# Reshaping a nanobody against a citrus prolamin-like protein

Our target is a prolamin-like domain-containing protein from Citrus, and the sequence we have may be just one domain of it. The site is a patch of helices and loops, where aromatic and aliphatic side chains lie among polar and charged ones.

Here is the target: MLNPMNSHFRRRQLTSIFYKKCTKKMTSDCSENIFVYMFDDVEVNRTCCLELVQMGEACHFALVENVFSSPVYKANANSGLLRSRNLWNQCAILADEYD

And here is the starting binder, a nanobody: QVQLVESGGGPVEAGGSLRLSCAASGRTSSILDLAWFRQAPGKEREFLSVLSWKGGTTSIADSVKGRFTMSRDPAKITVYLQMNGLKPEDTAVYYCAAATFPQGLFPDDPEGYDDWGQGTQVTVSS

The predicted pose of the binder on its target:
Amino acid sequence: MLNPMNSHFRRRQLTSIFYKKCTKKMTSDCSENIFVYMFDDVEVNRTCCLELVQMGEACHFALVENVFSSPVYKANANSGLLRSRNLWNQCAILADEYD
Amino acid sequence: QVQLVESGGGPVEAGGSLRLSCAASGRTSSILDLAWFRQAPGKEREFLSVLSWKGGTTSIADSVKGRFTMSRDPAKITVYLQMNGLKPEDTAVYYCAAATFPQGLFPDDPEGYDDWGQGTQVTVSS
């Protein structure tokens, strides 16, 4: 069992550094487009799908899980996580078709 | 770009109250999170509160929970910080910040915010 003070503080700092690096892999226009998709019936355009895939699956799901675990967004987690998974699958197929 | 303008600061006696405002203008349609920070002389910038604009939900830092409340004007892009029970330790420049990416579990990292206001000074006398 991890030391609570050491493991919690260090894990939060490392997780924060990783997630902030992930946010810098995407333009603000595309991060907005993708995030709004998780709430509404908007399309994610082709450019933003390609940015998402280039950012990578690990970053995508880490960012999504972080956002929907937060107090300000967790009420939407069930729908948001499902839509984020569907989006990744759609964009990954699109990226393969044009490689 | 988003321009943020804080107001409502000033001198106040210990135990008093102030309400800060932050008005956003410019390209405001893409704002997802708005936050309040403060910076006391010789100290690092301290997170106080974040509001998710989409849902209107707020989160308050533990250090000021029970004394400070964040809110918004639903008719425009304006957020408020209501500060009650002020102490000399609350003396600082208070900043508003905006992000076009949701902050998640890390609203306290200033690098997550794209635009910042100029700040408003709060001075609490003992």

Every structure and binding effect here is inferred by computation, and none has been observed. Residues are numbered sequentially along each chain, without an antibody scheme. In each round, a script makes substitutions in the best design so far, and they carry forward only if the prediction improves.

## CDR3 and its neighbouring loops

Round 1 changes Leu105 to Ile and Asp109 to His, both in the binder's CDR3 loop. Leu105 lies against the target's Asn66, Ser69 and Ser70, with backbone hydrogen bonds to Arg12 and Asn66, while Asp109 touches target Lys20. If we introduce the pair, the predicted verdict is impairment. No reliable pose emerges, and we cannot separate the two effects.

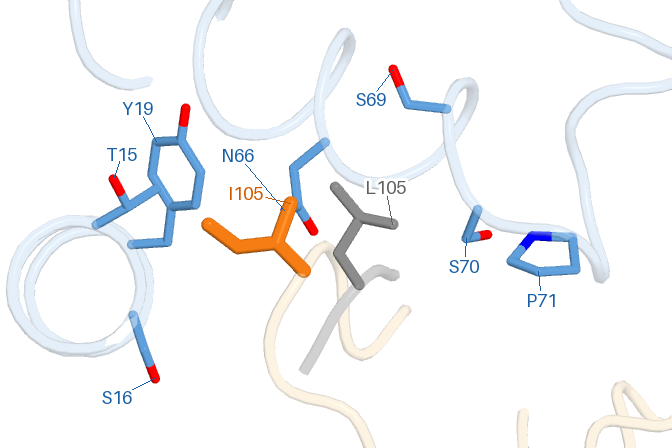
Leu105 to Ile, laid onto the earlier pose near target Asn66, Ser69 and Ser70, with the old side chain gray, the new one orange and target residues blue. Only one of the repeated predictions is pictured each time, with dashes for its possible hydrogen bonds; the text follows the consensus of the predictions, so the two can differ.

Round 2 changes Ser30 to Asn in CDR1 and Gln103 to Gly in CDR3. The old residues only graze target Glu32 and Asn66, respectively. Under these substitutions, predicted binding is better, and both carry forward.

Asn30 brushes target Ser28 and Glu32, and Gly103 has no steady partner. But the pose shifts: binder Asp33, Lys54 and Ser59 gain packing against Tyr73, Val36 and Pro71, while binder Phe101 leaves Thr23 and Leu63, and Pro102 leaves Phe35. Perhaps glycine's flexibility lets the loop resettle, though neither substitution can claim the credit alone.

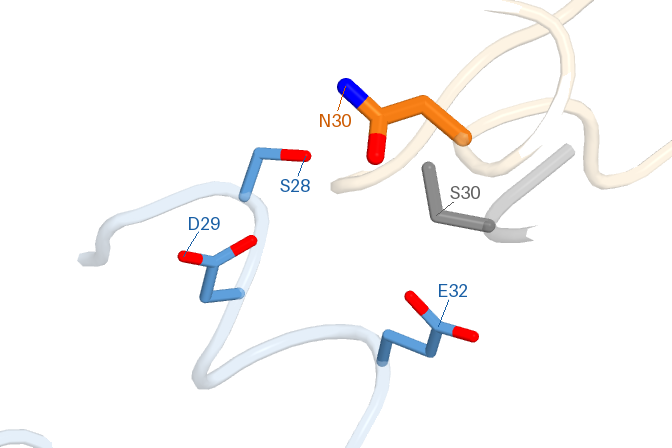
Ser30 to Asn beside target Ser28, Asp29 and Glu32.

Round 3 changes Pro102 to Phe, at a CDR3 position now touching target Thr23. Against the best design so far, this is predicted to leave a much poorer binder. There is no dependable pose, so the loop in its present form may be unable to accommodate the ring.

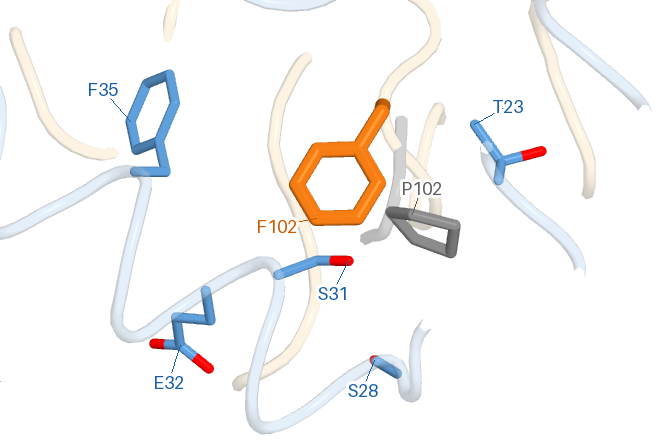
Pro102 to Phe, laid onto the earlier pose near target Thr23, Ser31 and Phe35.

Round 4 pairs Thr57 to Leu in CDR2 with Leu105 to His. Thr57 rests on target Val72, while Leu105 now meets target Ser16 and Tyr19 and keeps its backbone bond to Asn66. With both introduced, the computed verdict is severe impairment. The binder finds no convincing placement, and either change could be responsible.

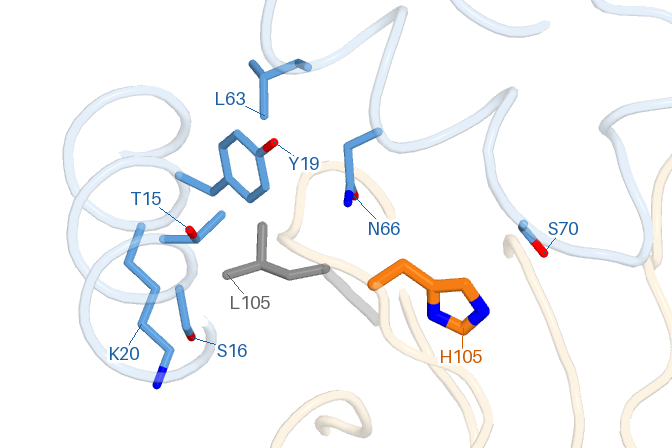
Leu105 to His among target Ser16, Tyr19 and Asn66.

## The aromatic side chains of CDR3

Round 5 changes Phe101 to Tyr and Phe106 to Leu. Phe101 lies against target Ser31, Glu32 and Phe35, with a backbone hydrogen bond to Ser28. Phe106 covers target Arg12 and Thr15. Under this pair, modelled binding is worse.

Tyr101 keeps Ser31 and Phe35, but Leu106 merely skims Arg12 and Asn66. The pose shifts, gaining salt bridges to target Asp29 and Asp40 and losing one to Lys20. Thinner packing along CDR3 may outweigh the gains.

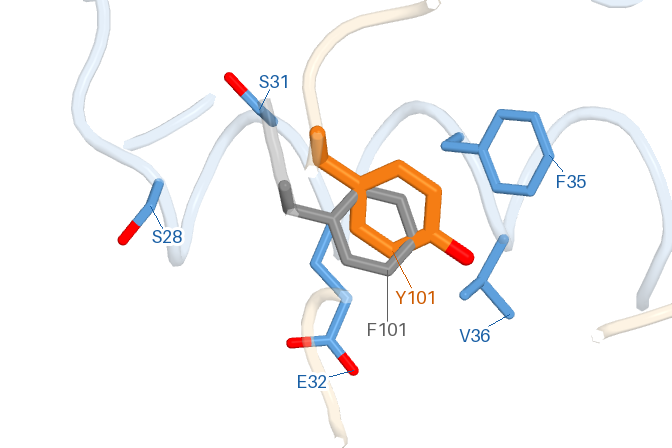
Phe101 to Tyr beside target Ser31, Glu32 and Phe35.

Round 6 takes that same ring on target Ser31, Glu32 and Phe35, and changes Phe101 to Ser alone. We are left with what is predicted to be a far poorer binder. No clear pose remains, plausibly because a small polar side chain cannot cover the surface the ring buries.

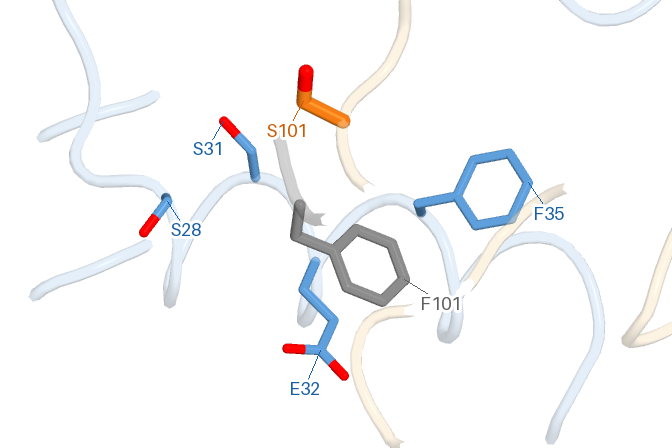
Phe101 to Ser beside target Ser28, Ser31, Glu32 and Phe35.

## The middle of CDR3 and its flanks

Round 7 changes Gly104 to Ser and Asp108 to Gly. Gly104 hardly reaches target Asn66, whereas Asp108 forms a salt bridge with target Arg12. If both go in, the expected verdict is a large loss of binding. The pose is unresolved. Removing the charge is a plausible cause, but so is altering the loop's flexibility.

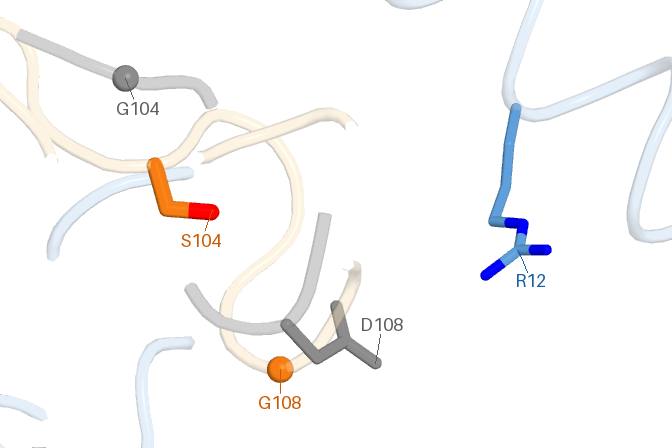
Gly104 to Ser and Asp108 to Gly, with target Arg12.

Round 8 changes Leu105 to Asn, where the leucine leans on target Ser16 and Tyr19. Under this substitution, predicted binding is worse. We get no trustworthy pose, but an amide may pay a price for shedding water here without finding a partner.

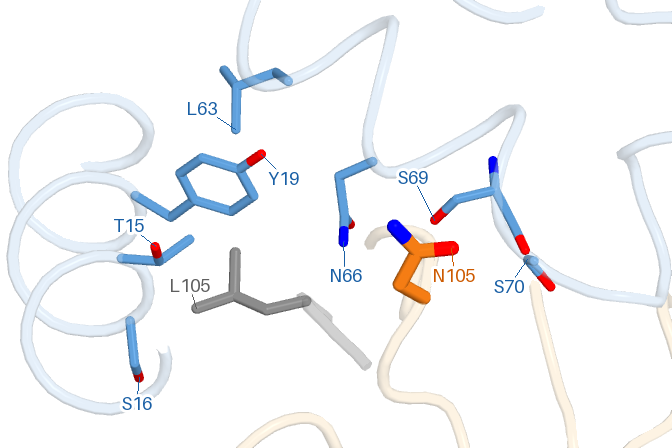
Leu105 to Asn, laid onto the earlier pose near target Ser16, Tyr19 and Asn66.

Round 9 combines Pro102 to Ser with Leu105 to Met, replacing the contact with target Thr23 and those with Ser16 and Tyr19. Against the best design so far, the prediction is a much poorer binder. With no settled pose, the contacts cannot tell us why.

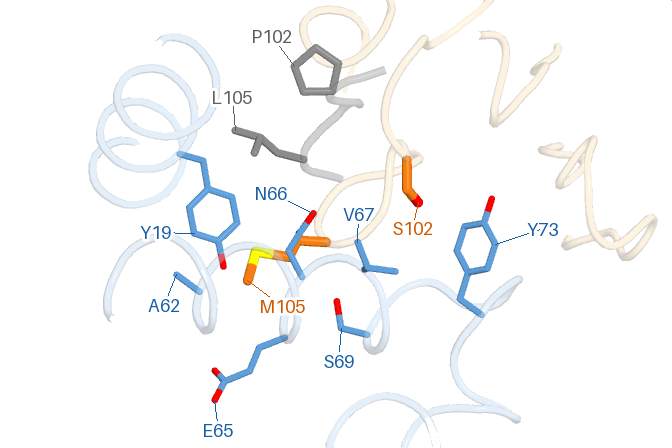
Leu105 to Met and Pro102 to Ser, laid onto the earlier pose near target Tyr19, Asn66 and Val67.

Round 10 changes Thr57 to Arg, Pro102 to Leu and Asp108 to Thr. Their target partners are Val72, Thr23 and Arg12, respectively. If we make all three, the computed verdict is heavy impairment. The placement is uncertain, and the lost negative charge is only one suspect.

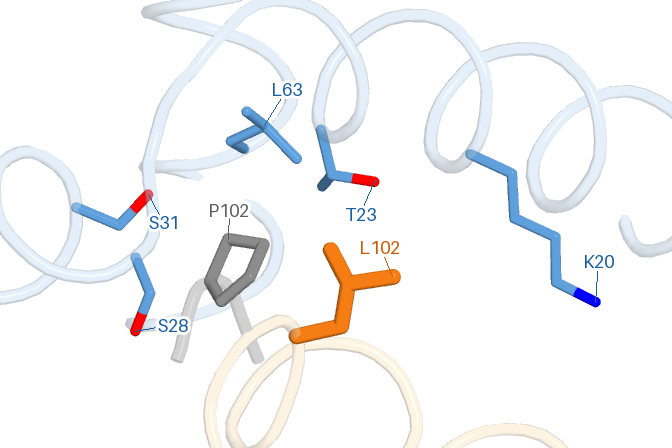
Pro102 to Leu, laid onto the earlier pose near target Thr23, Ser28 and Ser31.

Round 11 changes Leu32 to Thr in CDR1, Gly104 to Lys and Leu105 to Arg. Leu32 sits on target Phe35, and the other two lie by target Asn66, with Leu105 also on Ser16 and Tyr19. Under these substitutions, modelled binding is far worse. No firm pose results. Less hydrophobic cover for Phe35 could hurt, as could adjacent bulky positive charges.

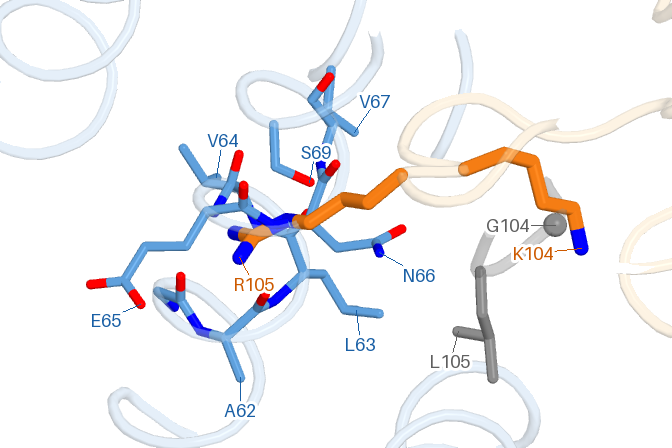
Leu105 to Arg and Gly104 to Lys, laid onto the earlier pose near target Leu63, Glu65 and Asn66.

Round 12 changes Asp33 to Asn in CDR1 and Asp108 to Thr. Asp33 rests against target Tyr73 and hydrogen-bonds to it, while Asp108 pairs with target Arg12. The substitutions are predicted to leave a far weaker binder. There is no reliable pose, which suggests that at least one of these carboxylates matters.

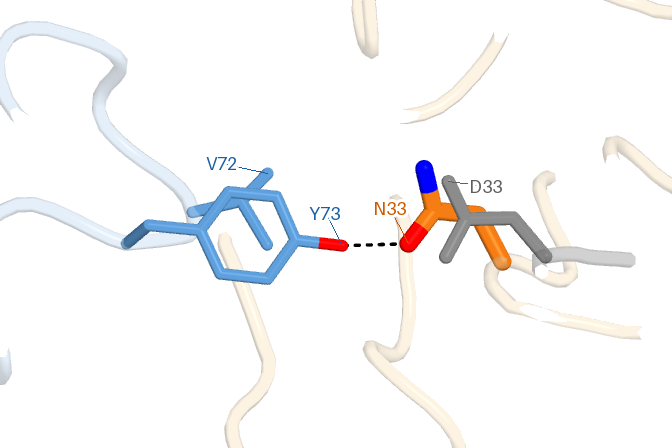
Asp33 to Asn beside target Val72 and Tyr73.

Round 13 changes Pro102 to Asn, again at the contact with target Thr23. If it is introduced, the predicted verdict is severe impairment. The pose is undefined. Asparagine may give up proline's backbone restraint while offering little nonpolar surface in return.

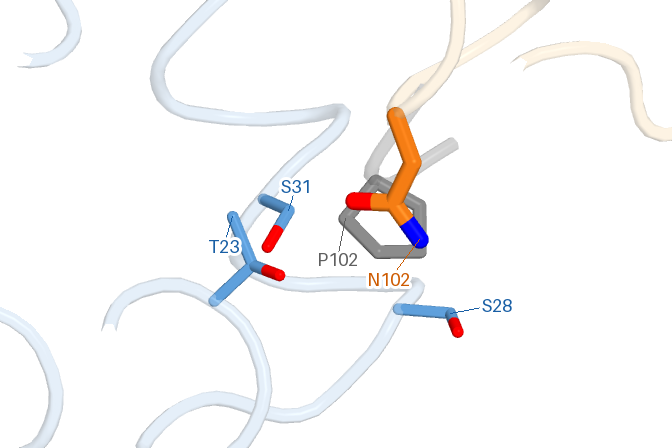
Pro102 to Asn beside target Thr23, Ser28 and Ser31.

## Around the target's Arg12

Round 14 changes Asp33 to Glu, Phe106 to Tyr and Asp108 to Tyr. Asp33 bonds to target Tyr73, Phe106 covers target Arg12 and Thr15, and Asp108 bridges to Arg12. Under this trio, computed binding is worse. No credible pose appears. Losing the salt bridge may contribute, though its effect is not isolated.

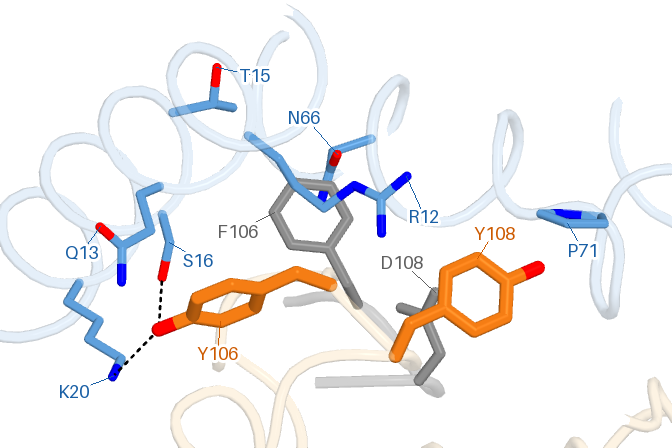
Phe106 to Tyr and Asp108 to Tyr near target Arg12, Thr15 and Ser16.

Round 15 pairs Leu105 to Ile, by target Ser16, Tyr19 and Asn66, with Phe106 to Tyr, by target Arg12 and Thr15. Against the best design so far, the model gives a poorer binder.

Ile105 touches Tyr19 and Asn66 without the backbone bond, and Tyr106 keeps only Arg12. Binder Leu32 gains a backbone bond to Tyr73, but Phe101 loses its hold on target Ser28 and Glu32. Isoleucine branches close to the backbone, which may disturb how the loop sits.

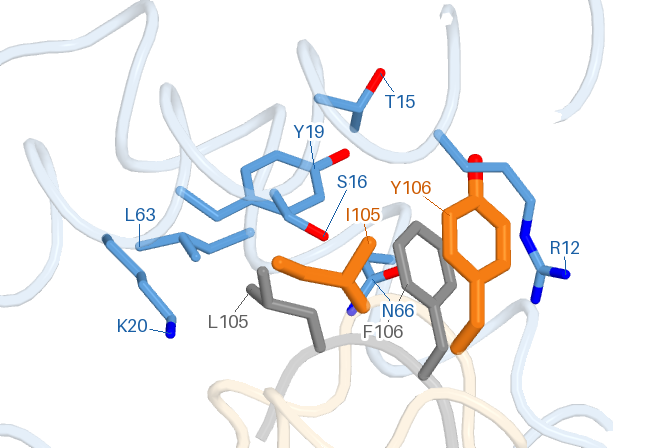
Leu105 to Ile and Phe106 to Tyr near target Arg12, Tyr19 and Asn66.

## The CDR2 loop

Round 16 changes Gly55 to Leu, at a CDR2 position with no steady target contact. If we introduce it, the predicted verdict is a large improvement, and Leu55 carries forward.

The leucine nestles against target Phe39 and Tyr73. Binder Lys54 trades Val36 for Phe35 and Phe39, and Leu32 gains a backbone bond to Tyr73, although Phe101 loses its bond to Ser28. This substitution stands alone, so it earns the credit, probably for burying aromatic surface that glycine cannot reach.

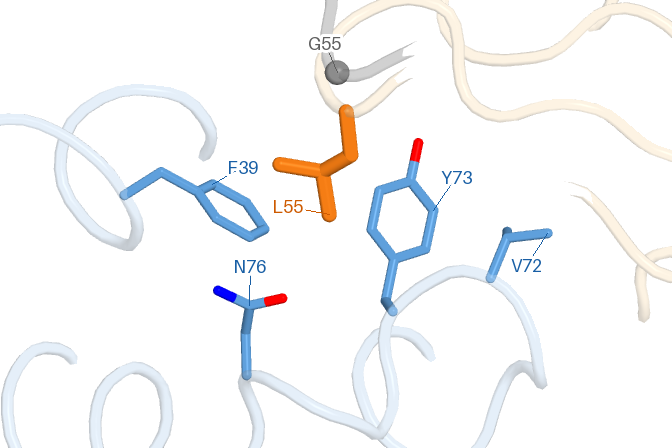
Gly55 to Leu beside target Phe39, Val72, Tyr73 and Asn76.

## CDR1 and CDR3 against the helices

Round 17 changes Leu32 to Ile, Pro102 to Phe and Leu105 to Gly. Leu32 meets target Phe35 and Tyr73, and Pro102 touches target Thr23 and Ser28. Leu105 lies on target Ser16, Tyr19 and Lys20, with its backbone bond to Asn66. Under these substitutions, predicted binding is better, and all three carry forward.

Ile32 keeps the same partners, and Gly105 keeps the backbone bond. Phe102 settles among target Ser31, Ile34, Phe35, Met38, Leu63 and Val67, a largely hydrophobic pocket well suited to a ring, and makes a backbone bond to Ser31.

Remember that Pro102 to Phe fares badly in round 3. Perhaps Gly105 frees the loop to seat the ring, but Ile32 and Leu55 also differ, so we cannot say which makes it possible.

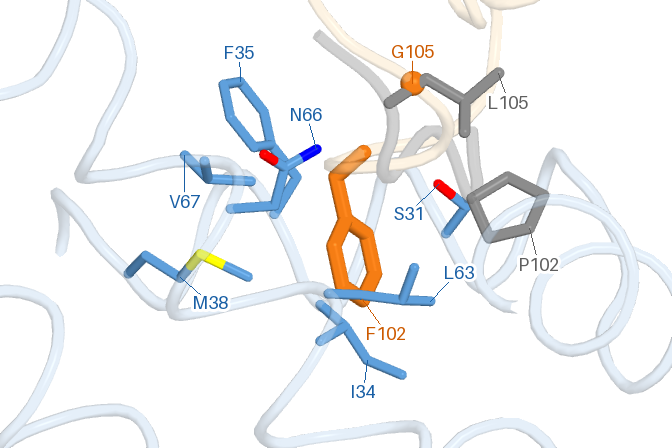
Pro102 to Phe and Leu105 to Gly near target Ile34, Phe35, Met38 and Asn66, with the old binder laid onto the new pose.

Round 18 changes Phe106 to Tyr alone, where the ring now touches target Arg12, Thr15 and Tyr19. Against the best design so far, this is predicted to leave binding about unchanged, so Phe106 stays. Tyr106 keeps Arg12 and Tyr19 and loses Thr15, and its hydroxyl seems to add little.

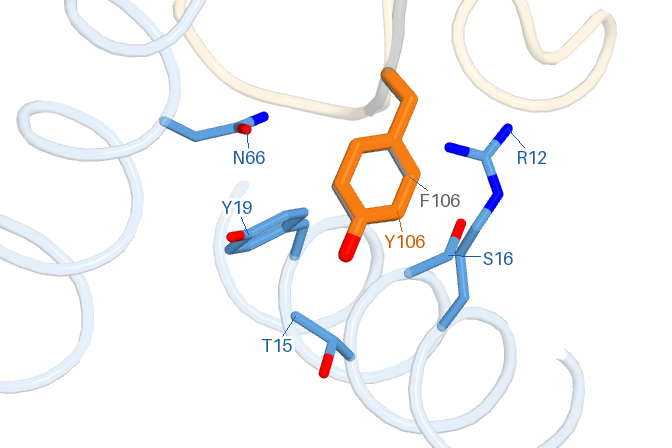
Phe106 to Tyr beside target Arg12, Thr15 and Tyr19.

## The whole interface

The overall best design comes from round 17 and carries Ser30 to Asn, Leu32 to Ile, Gly55 to Leu, Pro102 to Phe, Gln103 to Gly and Leu105 to Gly. It is predicted to bind far better than the start, with a confidently modelled interface.

Here is its sequence: QVQLVESGGGPVEAGGSLRLSCAASGRTSNIIDLAWFRQAPGKEREFLSVLSWKLGTTSIADSVKGRFTMSRDPAKITVYLQMNGLKPEDTAVYYCAAATFFGGGFPDDPEGYDDWGQGTQVTVSS

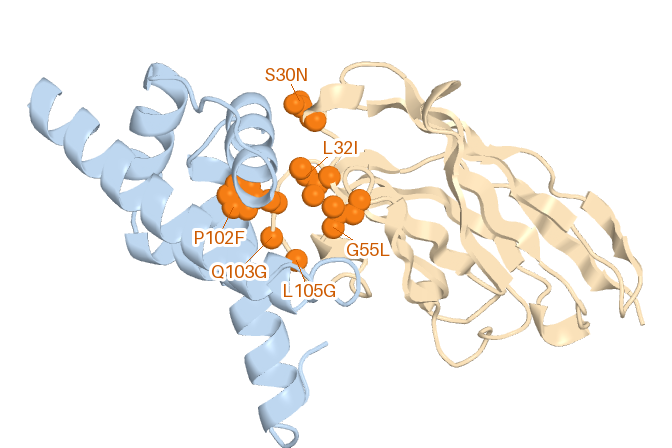
The whole final complex, with the target pale blue, the binder pale orange and side chains that differ from the start as orange spheres.

So what does this target want? The predictions favor hydrophobic cover for its nonpolar surface: binder Leu55 on Phe39 and Tyr73, an aliphatic residue at position 32 on Phe35, and, where the surrounding sequence permits, Phe102 in the pocket by Ile34 and Met38. They also favor keeping Phe101 and an aromatic ring at 106. In that setting, glycines at 103 and 105 suffice for backbone bonds to target Asn66.

Around this core, the favored design keeps Asp33 and Ser52 bonded to target Tyr73, and Thr57 on Val72. Its Arg27, Lys54, Asp108 and Asp114 pair with the target's Asp29, Asp40, Arg12 and Lys20.

The predictions discourage small polar residues at 101 or 102, and asparagine at 105. They also lean against replacing Asp33, Thr57 or Asp108, though that evidence comes only from combined substitutions. And they favor judging a large ring at 102 together with its neighbours, since the same side chain can be disfavored in one design and well buried in another.